The starting design is a nanobody modelled against an RNA 3'-terminal phosphate cyclase domain-containing protein from Magnoliopsida.

Starting design: EVQLVESGGGLVQPGRSLTLSCAASGFIDDDAIMGWYRQAPGKQRELVAAILDELTYYADSVKGRFTISRDNAKNSIYLQMNSLRPEDTALYYCARLGLGLSGSDSVWGQGTQVTVSS

Target: MEKPSYMRFKGSRHFRQRLLLSTLSHRSIIVEEIRSNETPPGLRSYEISLLRLIEKISDDCKVEINETGTKLKYKPGVLMGGRNLVHDCGVGRSIGYFLEPLVVLGLRGKKPLSIRLKAC

The two are predicted to dock like this:
């Protein structure tokens, strides 16, 4: 059995695309140096909210974030979908930020996806 | 200022192979997602394959038959299409993918037609 390999990325750019391709390809990724030179450093609340959304529609998804939010280890799970799901997208981005990746992921889940996205 | 030009399409018989090429003019970041989409008449455009560094994705309908590759020195990406089927008939687009794998900041080529028919 081959041991899992992680692909490494740096910075905050292309965050949604990296998550999408990691999930679709079933390959774990590490993202480092996420806004390491900014105040505050690390992931933003809407990026964390997107990770929670992906976890909500997946089995065995693992998300590890360091204390400052500057390093993320993401192990994609199995997309399951689900019915009657609700996700609070939080603040900082519109529903479209979450809907765009969700459309791609939802079409490839084991079960149909029915979800209400709430912006506040 | 990035332009993408596809080539290599054509009419082929089922079971044959084609290689699509996509040449980029201008700078493409090494960690940008490049991909191939296709659109058959009356259908929505679908993602066929994507590549980010060595991370590759393939649609289930083409897995095992198609291979995406990238040559950064030639600023090009390729799609090797083997064991072609009539269902693969479509207009194939090369793209540098934006934030949502389809969106306002994606860059698209003009497309190259692949027709698989007896």
């Amino acid at each position: 059995m081959e041991k899992p390999s992680y692909m490494r990325f740096k910075g905050s750019r292309h965050f949604r695309q990296r998550l999408l391709l990691s999930t679709l390809s079933h390959r774990s990724i590490i993202v480092e140096e996420i806004r390491s030179n900014e105040t505050p450093p690390g992931l933003r609340s809407y990026e964390i909210s997107l990770l929670r959304l992906i976890e909500k529609i997946s089995d065995d998804c693992k998300v590890e974030i360091n204390e400052t939010g500057t390093k993320l280890k993401y192990k994609p799970g199995v997309l399951m979908g689900g019915r009657n799901l609700v996700h609070d997208c939080g603040v900082g981005r519109s529903i479209g930020y979450f809907l765009e990746p969700l459309v791609v992921l939802g079409l490839r889940g084991k079960k149909p996806l029915s979800i209400r996205l709430k912006a506040c | 200022e990035v332009q993408l030009v596809e080539s290599g399409g054509g009419l082929v018989q089922p079971g044959r192979s084609l290689t699509l090429s996509c040449a980029a003019s201008g700078f493409i970041d090494d960690d940008a997602i490049m991909g191939w989409y296709r659109q058959a008449p009356g259908k929505q455009r679908e993602l066929v394959a994507a590549i980010l560094d060595e991370l590759t994705y393939y649609a289930d309908s083409v897995k095992g038959r198609f291979t995406i590759s990238r040559d950064n020195a030639k600023n090009s990406i390729y799609l090797q299409m083997n064991s072609l089927r009539p269902e693969d008939t479509a207009l194939y687009y090369c793209a540098r993918l934006g934030l949502g794998l389809s969106g306002s900041d994606s860059v698209w080529g003009q497309g190259t037609q692949v027709t698989v028919s007896s």

Numbering is sequential along each chain, and residues are the binder's unless marked as the target's. In CDR1, Asp29 and Asp31 form salt bridges with target arginines. Nearby Ile33 joins Leu52 and Leu55 of CDR2 around Leu21 on a target helix, Tyr57 reaches target Arg108, and CDR3 lies along target Arg16, Gln17 and Leu20. All structures and outcomes come from comparing computed models, not from measurement. Each step edits the best design so far and is judged against it.

What happens with valine in place of Ile33 and isoleucine in place of Gly98?

Result: The step is predicted to be deleterious. Ile33 rests against target Gln17 and Leu21, and the Gly98 backbone hydrogen-bonds to that glutamine. The variant cannot be placed reliably, perhaps because valine fills less space or isoleucine crowds the bond.

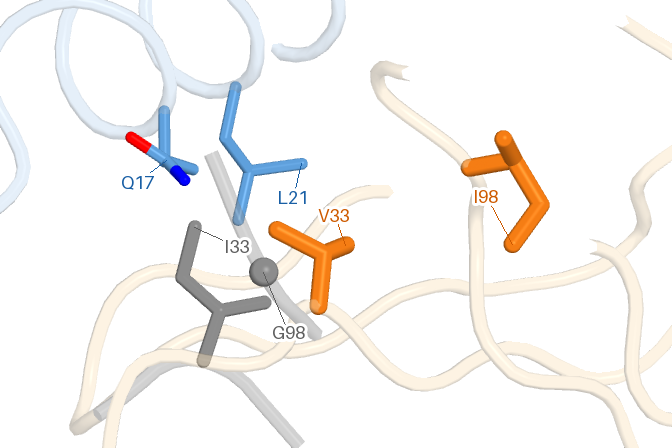
Val33 and Ile98 with target Gln17 and Leu21, showing old side chains in gray, new ones in orange and target residues in blue. Throughout, dashed lines are the polar contacts of just the one model drawn; only those that persist from model to model count as bonds in the text.

What about methionine in place of Ile33 and glutamate in place of Leu52?

Result: The pair is expected to reduce affinity. Both original residues touch target Leu21, and the new arrangement is uncertain. A charge may be costly on this nonpolar patch.

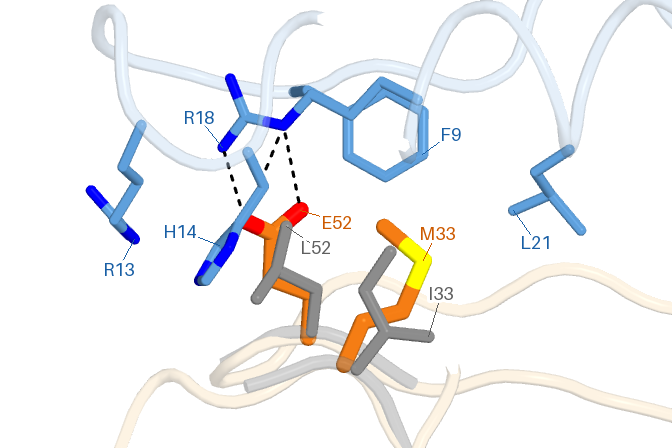
Glu52 and Met33, old binder overlaid, with target Phe9, Arg13, His14, Arg18 and Leu21.

How do tyrosine in place of Asp53 and phenylalanine in place of Leu97 fare?

Result: They are predicted to be deleterious. Asp53 lies against target Met7, while Leu97 grazes target Gln17. The rings may be too bulky, though no dependable pose shows this.

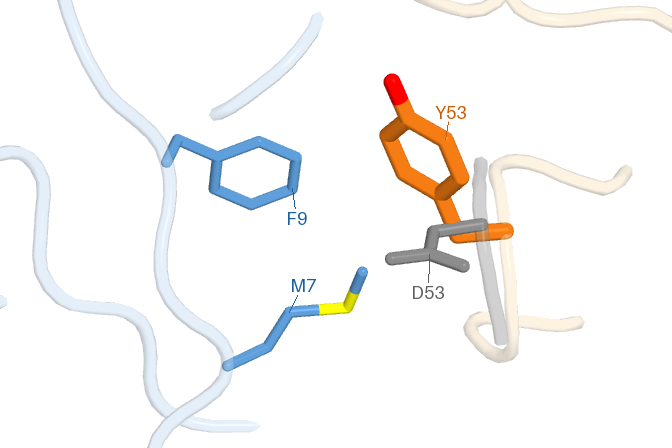
Tyr53 with target Met7 and Phe9.

What follows from glutamine in place of Asp31, methionine in place of Leu52 and arginine in place of Tyr57?

Result: Affinity is expected to fall sharply. The pose is unresolved, but glutamine removes a charge paired with target Arg13 and Arg18, and arginine could repel target Arg108, the tyrosine's hydrogen-bond partner.

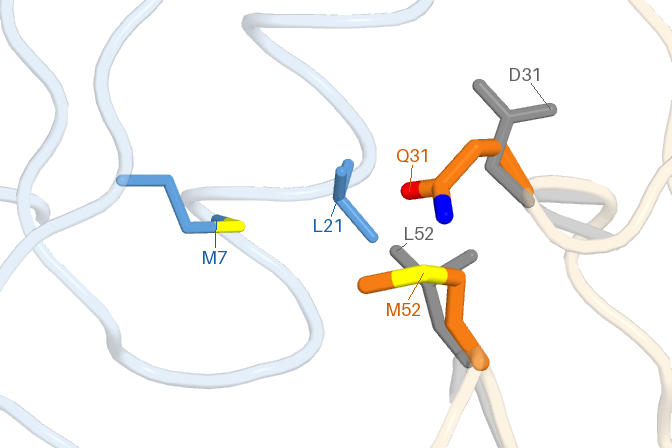
Met52 and Gln31, old binder overlaid, with target Met7 and Leu21.

What of glutamate in place of Asp53, isoleucine in place of Thr56 and threonine in place of Gly100?

Result: The step is predicted to be neutral, so the starting design stays. Position 53 still meets target Met7, position 56 still brushes target Ser25, and Thr100 sits more closely on target Glu100.

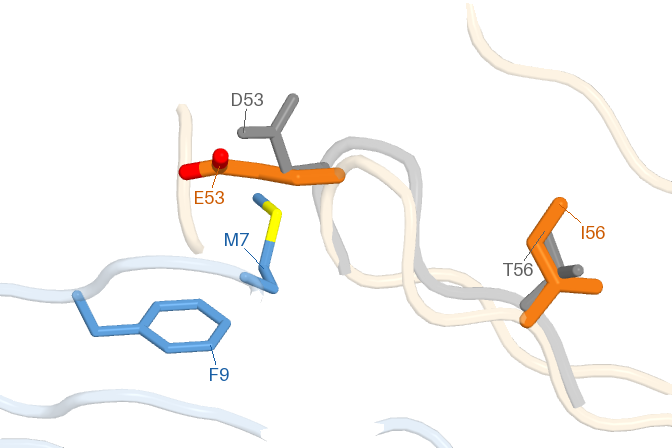
Glu53 and Ile56 with target Met7 and Phe9.

And glutamate in place of Asp53 and isoleucine in place of Thr56, with leucine in place of Ser106?

Result: This is predicted to be beneficial, and all three edits carry forward. Glu53 meets target Phe9 and forms a salt bridge with target Arg18, plausibly through its longer reach. Ile56 remains marginal and Leu106 has no lasting contact. Tyr57 and Leu99 gain packing, while Asp29 loses its bridge to target Arg13 and Asp31 its bridge to target Arg18.

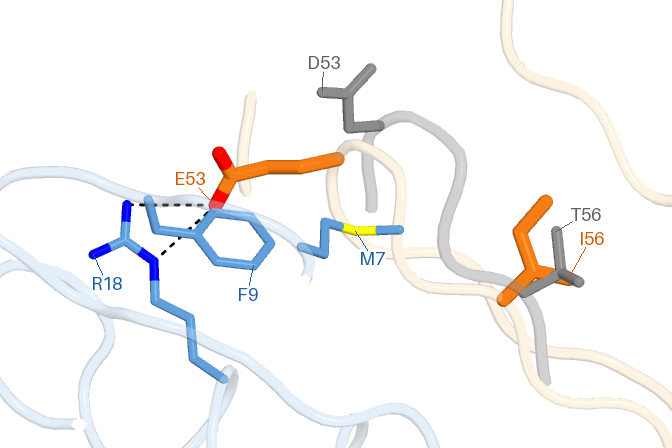
Glu53 and Ile56 with target Met7, Phe9 and Arg18.

What comes of tyrosine in place of Asp31 and glutamine in place of Leu55?

Result: The pair is expected to reduce affinity greatly. Asp31 hydrogen-bonds to target His14, and Leu55 nestles among target Met7, Phe9, Leu21 and Arg27. The variant's position is uncertain, but a polar amide probably suits that largely oily site poorly.

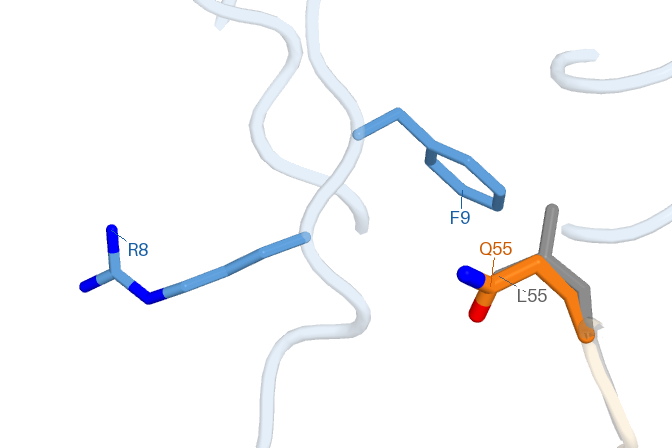
Gln55, old binder overlaid, with target Arg8 and Phe9.

How about serine in place of Asp31 and arginine in place of Ser102?

Result: These edits are expected to enhance affinity and are kept. Ser31 stays against target His14, trading the hydrogen bond there for a backbone one to target Gln17. Its small size may let CDR1 settle closer. Position 102 makes no consistent contact before or after.

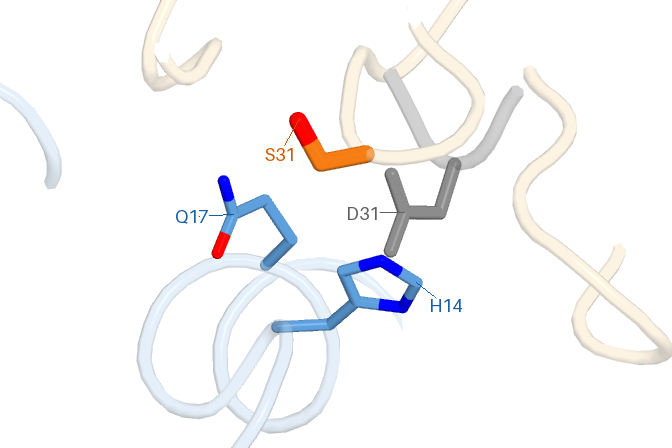
Ser31, old binder overlaid, with target His14 and Gln17.

What do glutamate in place of Ser31 and glutamine in place of Ile33 do?

Result: They are predicted to be strongly deleterious. No clear pose emerges. Ile33 covers target Gln17, Leu20 and Leu21, so a polar replacement probably sacrifices hydrophobic packing, and glutamate may fit poorly beside target His14.

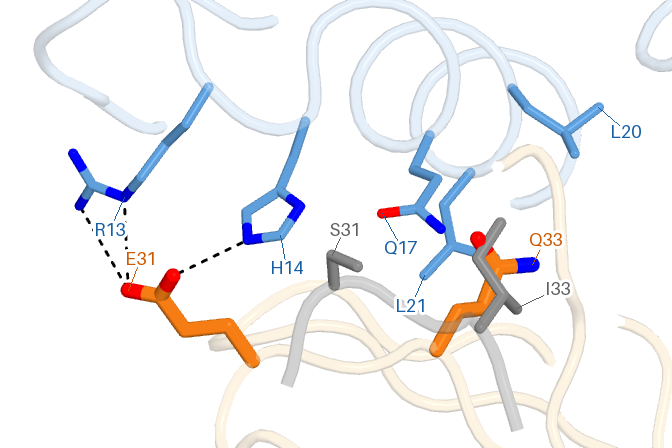
Gln33 and Glu31 with target Arg13, His14, Gln17, Leu20 and Leu21.

What happens with threonine in place of Gly100 and valine in place of Leu106?

Result: Reduced affinity is expected. Thr100 only skims target Glu100 and Val104, and position 106 stays off the interface. The effect may be indirect, since Ile33 loses target Leu20 and Glu53 loses a hydrogen bond to target His14.

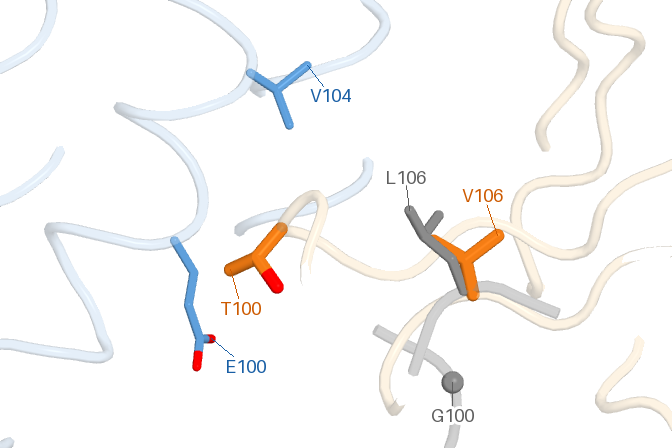
Thr100 and Val106, old binder overlaid, with target Glu100 and Val104.

What about tryptophan in place of Ala50 and arginine in place of Leu52?

Result: The prediction is strongly deleterious. The binder has no trustworthy placement. Tryptophan may not fit where alanine just reaches target Leu21, and arginine would bring positive charge to where leucine lies against target Arg18.

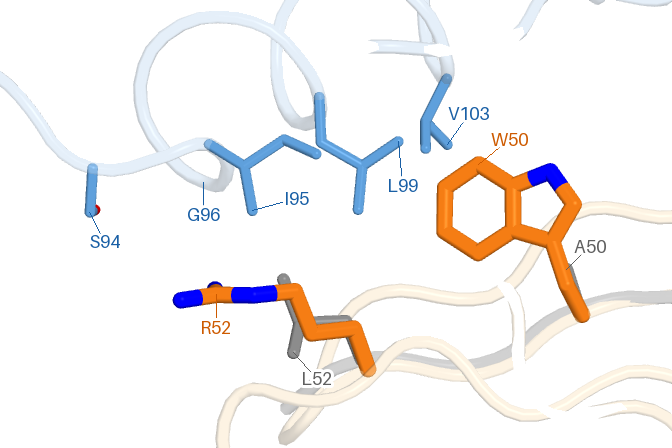
Arg52 and Trp50, old binder overlaid, with target Ser94, Ile95, Gly96, Leu99 and Val103.

How do asparagine in place of Ile33 and phenylalanine in place of Leu52 fare?

Result: They are expected to reduce affinity markedly. Both original side chains press on target Gln17 and Leu21, and their replacements cannot be located with confidence. Added polarity, a rigid ring or both may spoil the fit.

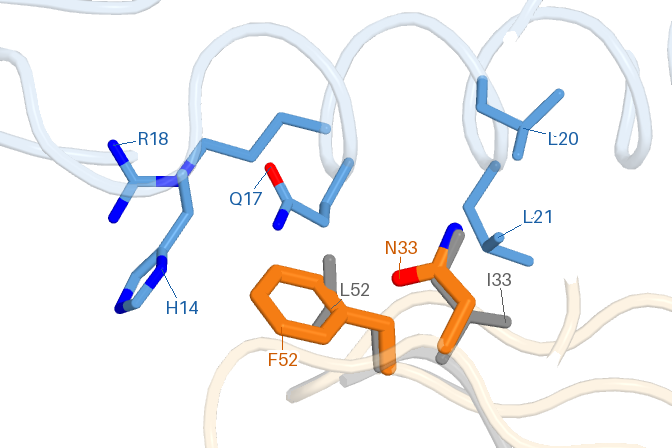
Phe52 and Asn33 with target His14, Gln17, Arg18, Leu20 and Leu21.

What follows from valine in place of Asp29 and aspartate in place of Ala32?

Result: The step is predicted to be beneficial and becomes the best design so far. Asp32 hydrogen-bonds to target Gln17, which alanine's side chain cannot do, while position 29 stays out of contact. Leu52 gains target His14 and Leu55 gains target Ile29, perhaps helping to outweigh packing lost by Ser31 and Leu99.

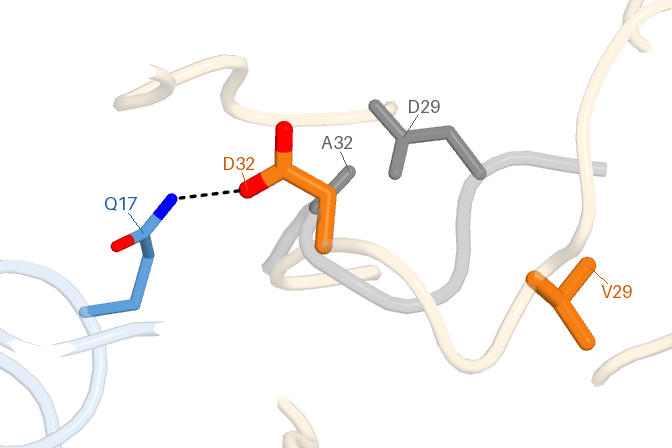
Asp32 and Val29 with target Gln17.

What of asparagine in place of Asp30, valine in place of Leu55 and arginine in place of Leu99?

Result: A large loss of affinity is expected. Asp30 is peripheral, but Leu55 fills a broad site and Leu99 lies on target Gln17, Leu20 and Glu100. The new pose is doubtful; valine may be too short, and arginine may be repelled by target Arg16.

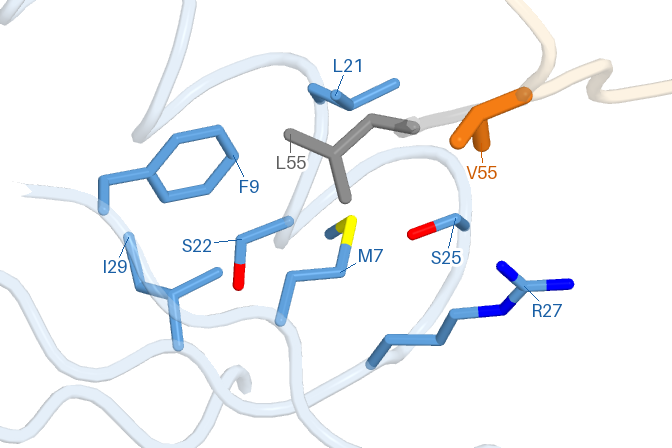
Val55 with target Met7, Phe9, Leu21, Ser22, Ser25, Arg27 and Ile29.

And aspartate in place of Ser31 with threonine in place of Gly100?

Result: The pair is predicted to be neutral and is not kept. Asp31 gains a backbone hydrogen bond to target His14 while position 100 loses one to target Arg16, changes that may cancel.

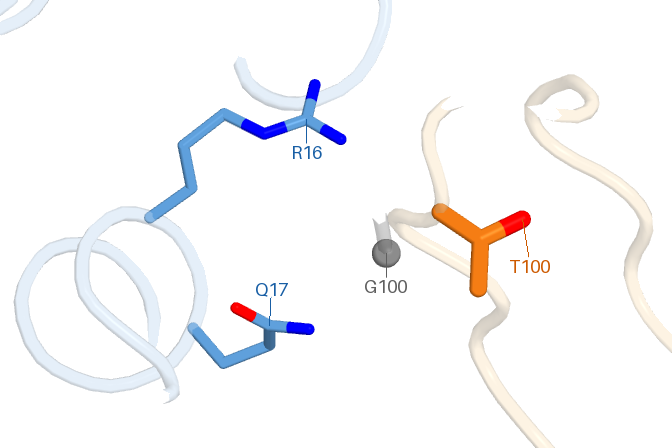
Thr100 with target Arg16 and Gln17.

What comes of aspartate in place of Leu52 and tryptophan in place of Leu55?

Result: This is predicted to be highly deleterious. The leucines span the target surface from His14 across to Ile29, and without them the pose is unsettled. Burying a carboxylate or overfilling the Leu55 site could be responsible.

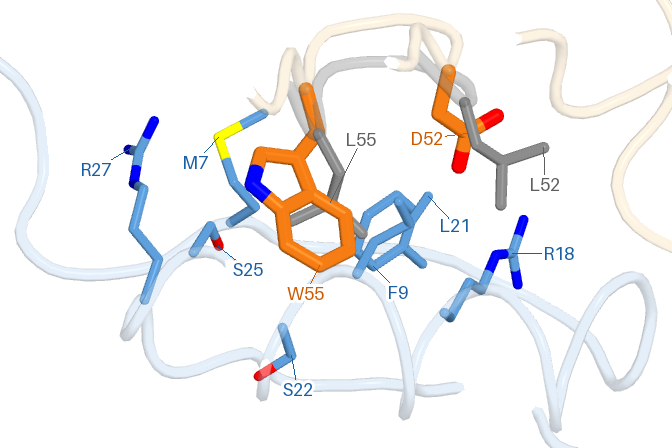
Trp55 and Asp52 with target Met7, Phe9, Arg18, Leu21, Ser22, Ser25 and Arg27.

How about aspartate in place of Glu53, glycine in place of Glu54 and glutamate in place of Leu101?

Result: The step is expected to reduce affinity. The shorter Asp53 keeps target Phe9 but loses the salt bridges to target Arg13 and Arg18, and Gly54 gives up most contact with target Met7. Glu101 pairs with target Arg93 but sits near the like charge of target Glu47.

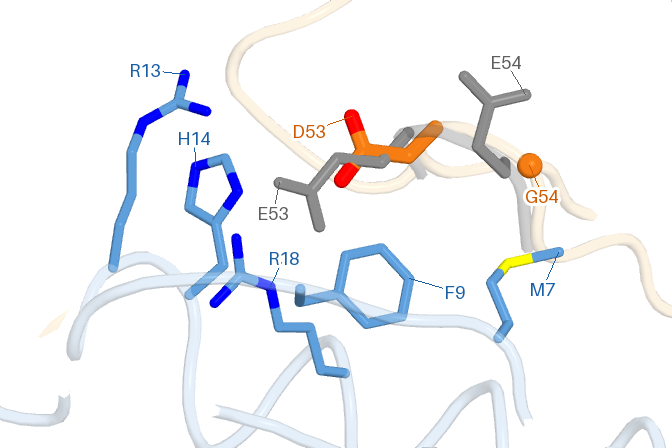
Asp53 and Gly54 with target Met7, Phe9, Arg13, His14 and Arg18.

What do aspartate in place of Glu53 and histidine in place of Gly103 do?

Result: They are predicted to be strongly deleterious. The same salt bridges vanish, suggesting that the acid's length matters. His103 loses a faint contact with target Glu100, and Leu99 loses its backbone hydrogen bond to target Gln17. The contacts do not explain why this drop is larger.

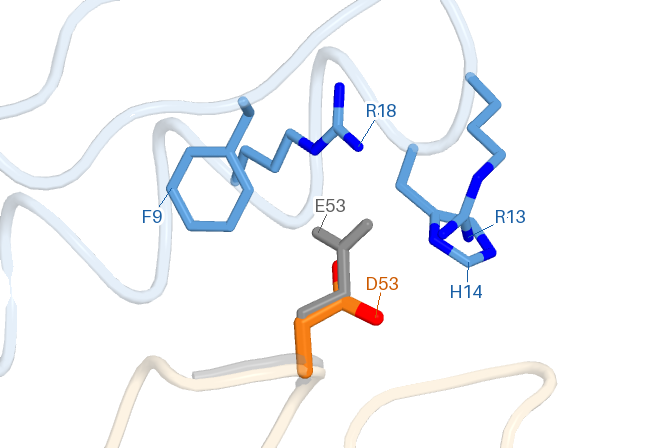
Asp53 with target Phe9, Arg13, His14 and Arg18.

What happens with glutamine in place of Ser31 and asparagine in place of Gly103?

Result: The prediction is neutral, and neither edit is kept. Gln31 grazes target His14 as serine does, and Asn103 makes no stable contact. Leu99 gains packing on target Arg16 and again loses its bond to target Gln17, so that bond may be dispensable.

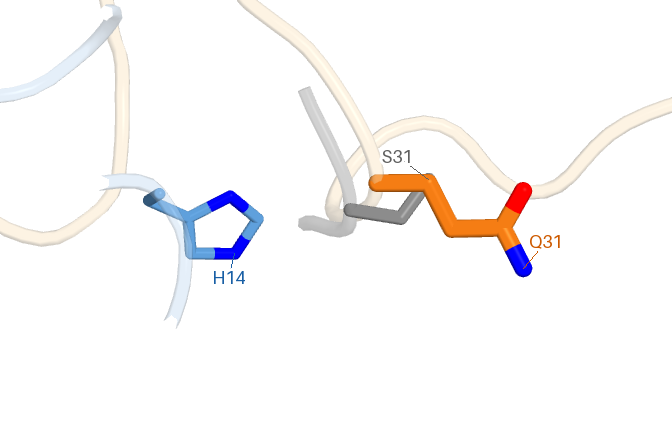
Gln31 with target His14.

The best design overall carries Val29, Ser31, Asp32, Glu53, Ile56, Arg102 and Leu106. It is predicted to be far better than the start, with moderate confidence in its interface.

Final design: EVQLVESGGGLVQPGRSLTLSCAASGFIVDSDIMGWYRQAPGKQRELVAAILEELIYYADSVKGRFTISRDNAKNSIYLQMNSLRPEDTALYYCARLGLGLRGSDLVWGQGTQVTVSS

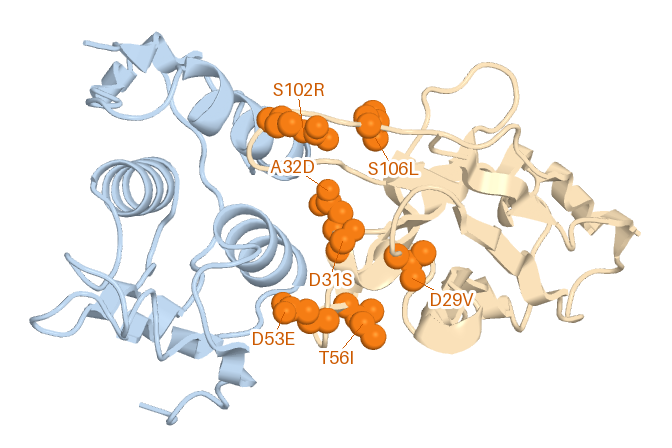
The final complex, target pale blue and binder pale orange, with side chains that differ from the start as orange spheres.

The predictions favor a core of medium-sized aliphatic side chains: Ile33 over target Leu20 and Leu21, Leu52 against target His14, Gln17 and Arg18, and Leu55 among target Met7, Phe9 and Ile29. Around it, they favor an acid at 53 long enough to reach target Arg13 and Arg18, and a hydrogen-bond acceptor at 32 for target Gln17. Tyr57 is retained against target Arg108, as is the Leu99 and Gly100 backbone beside target Arg16. Position 31 appears more tolerant.

They disfavor polar, charged or differently sized replacements in the core, a shortened acid at 53, and new arginines facing the target's own. Because every step combines edits, each single-position preference remains an inference.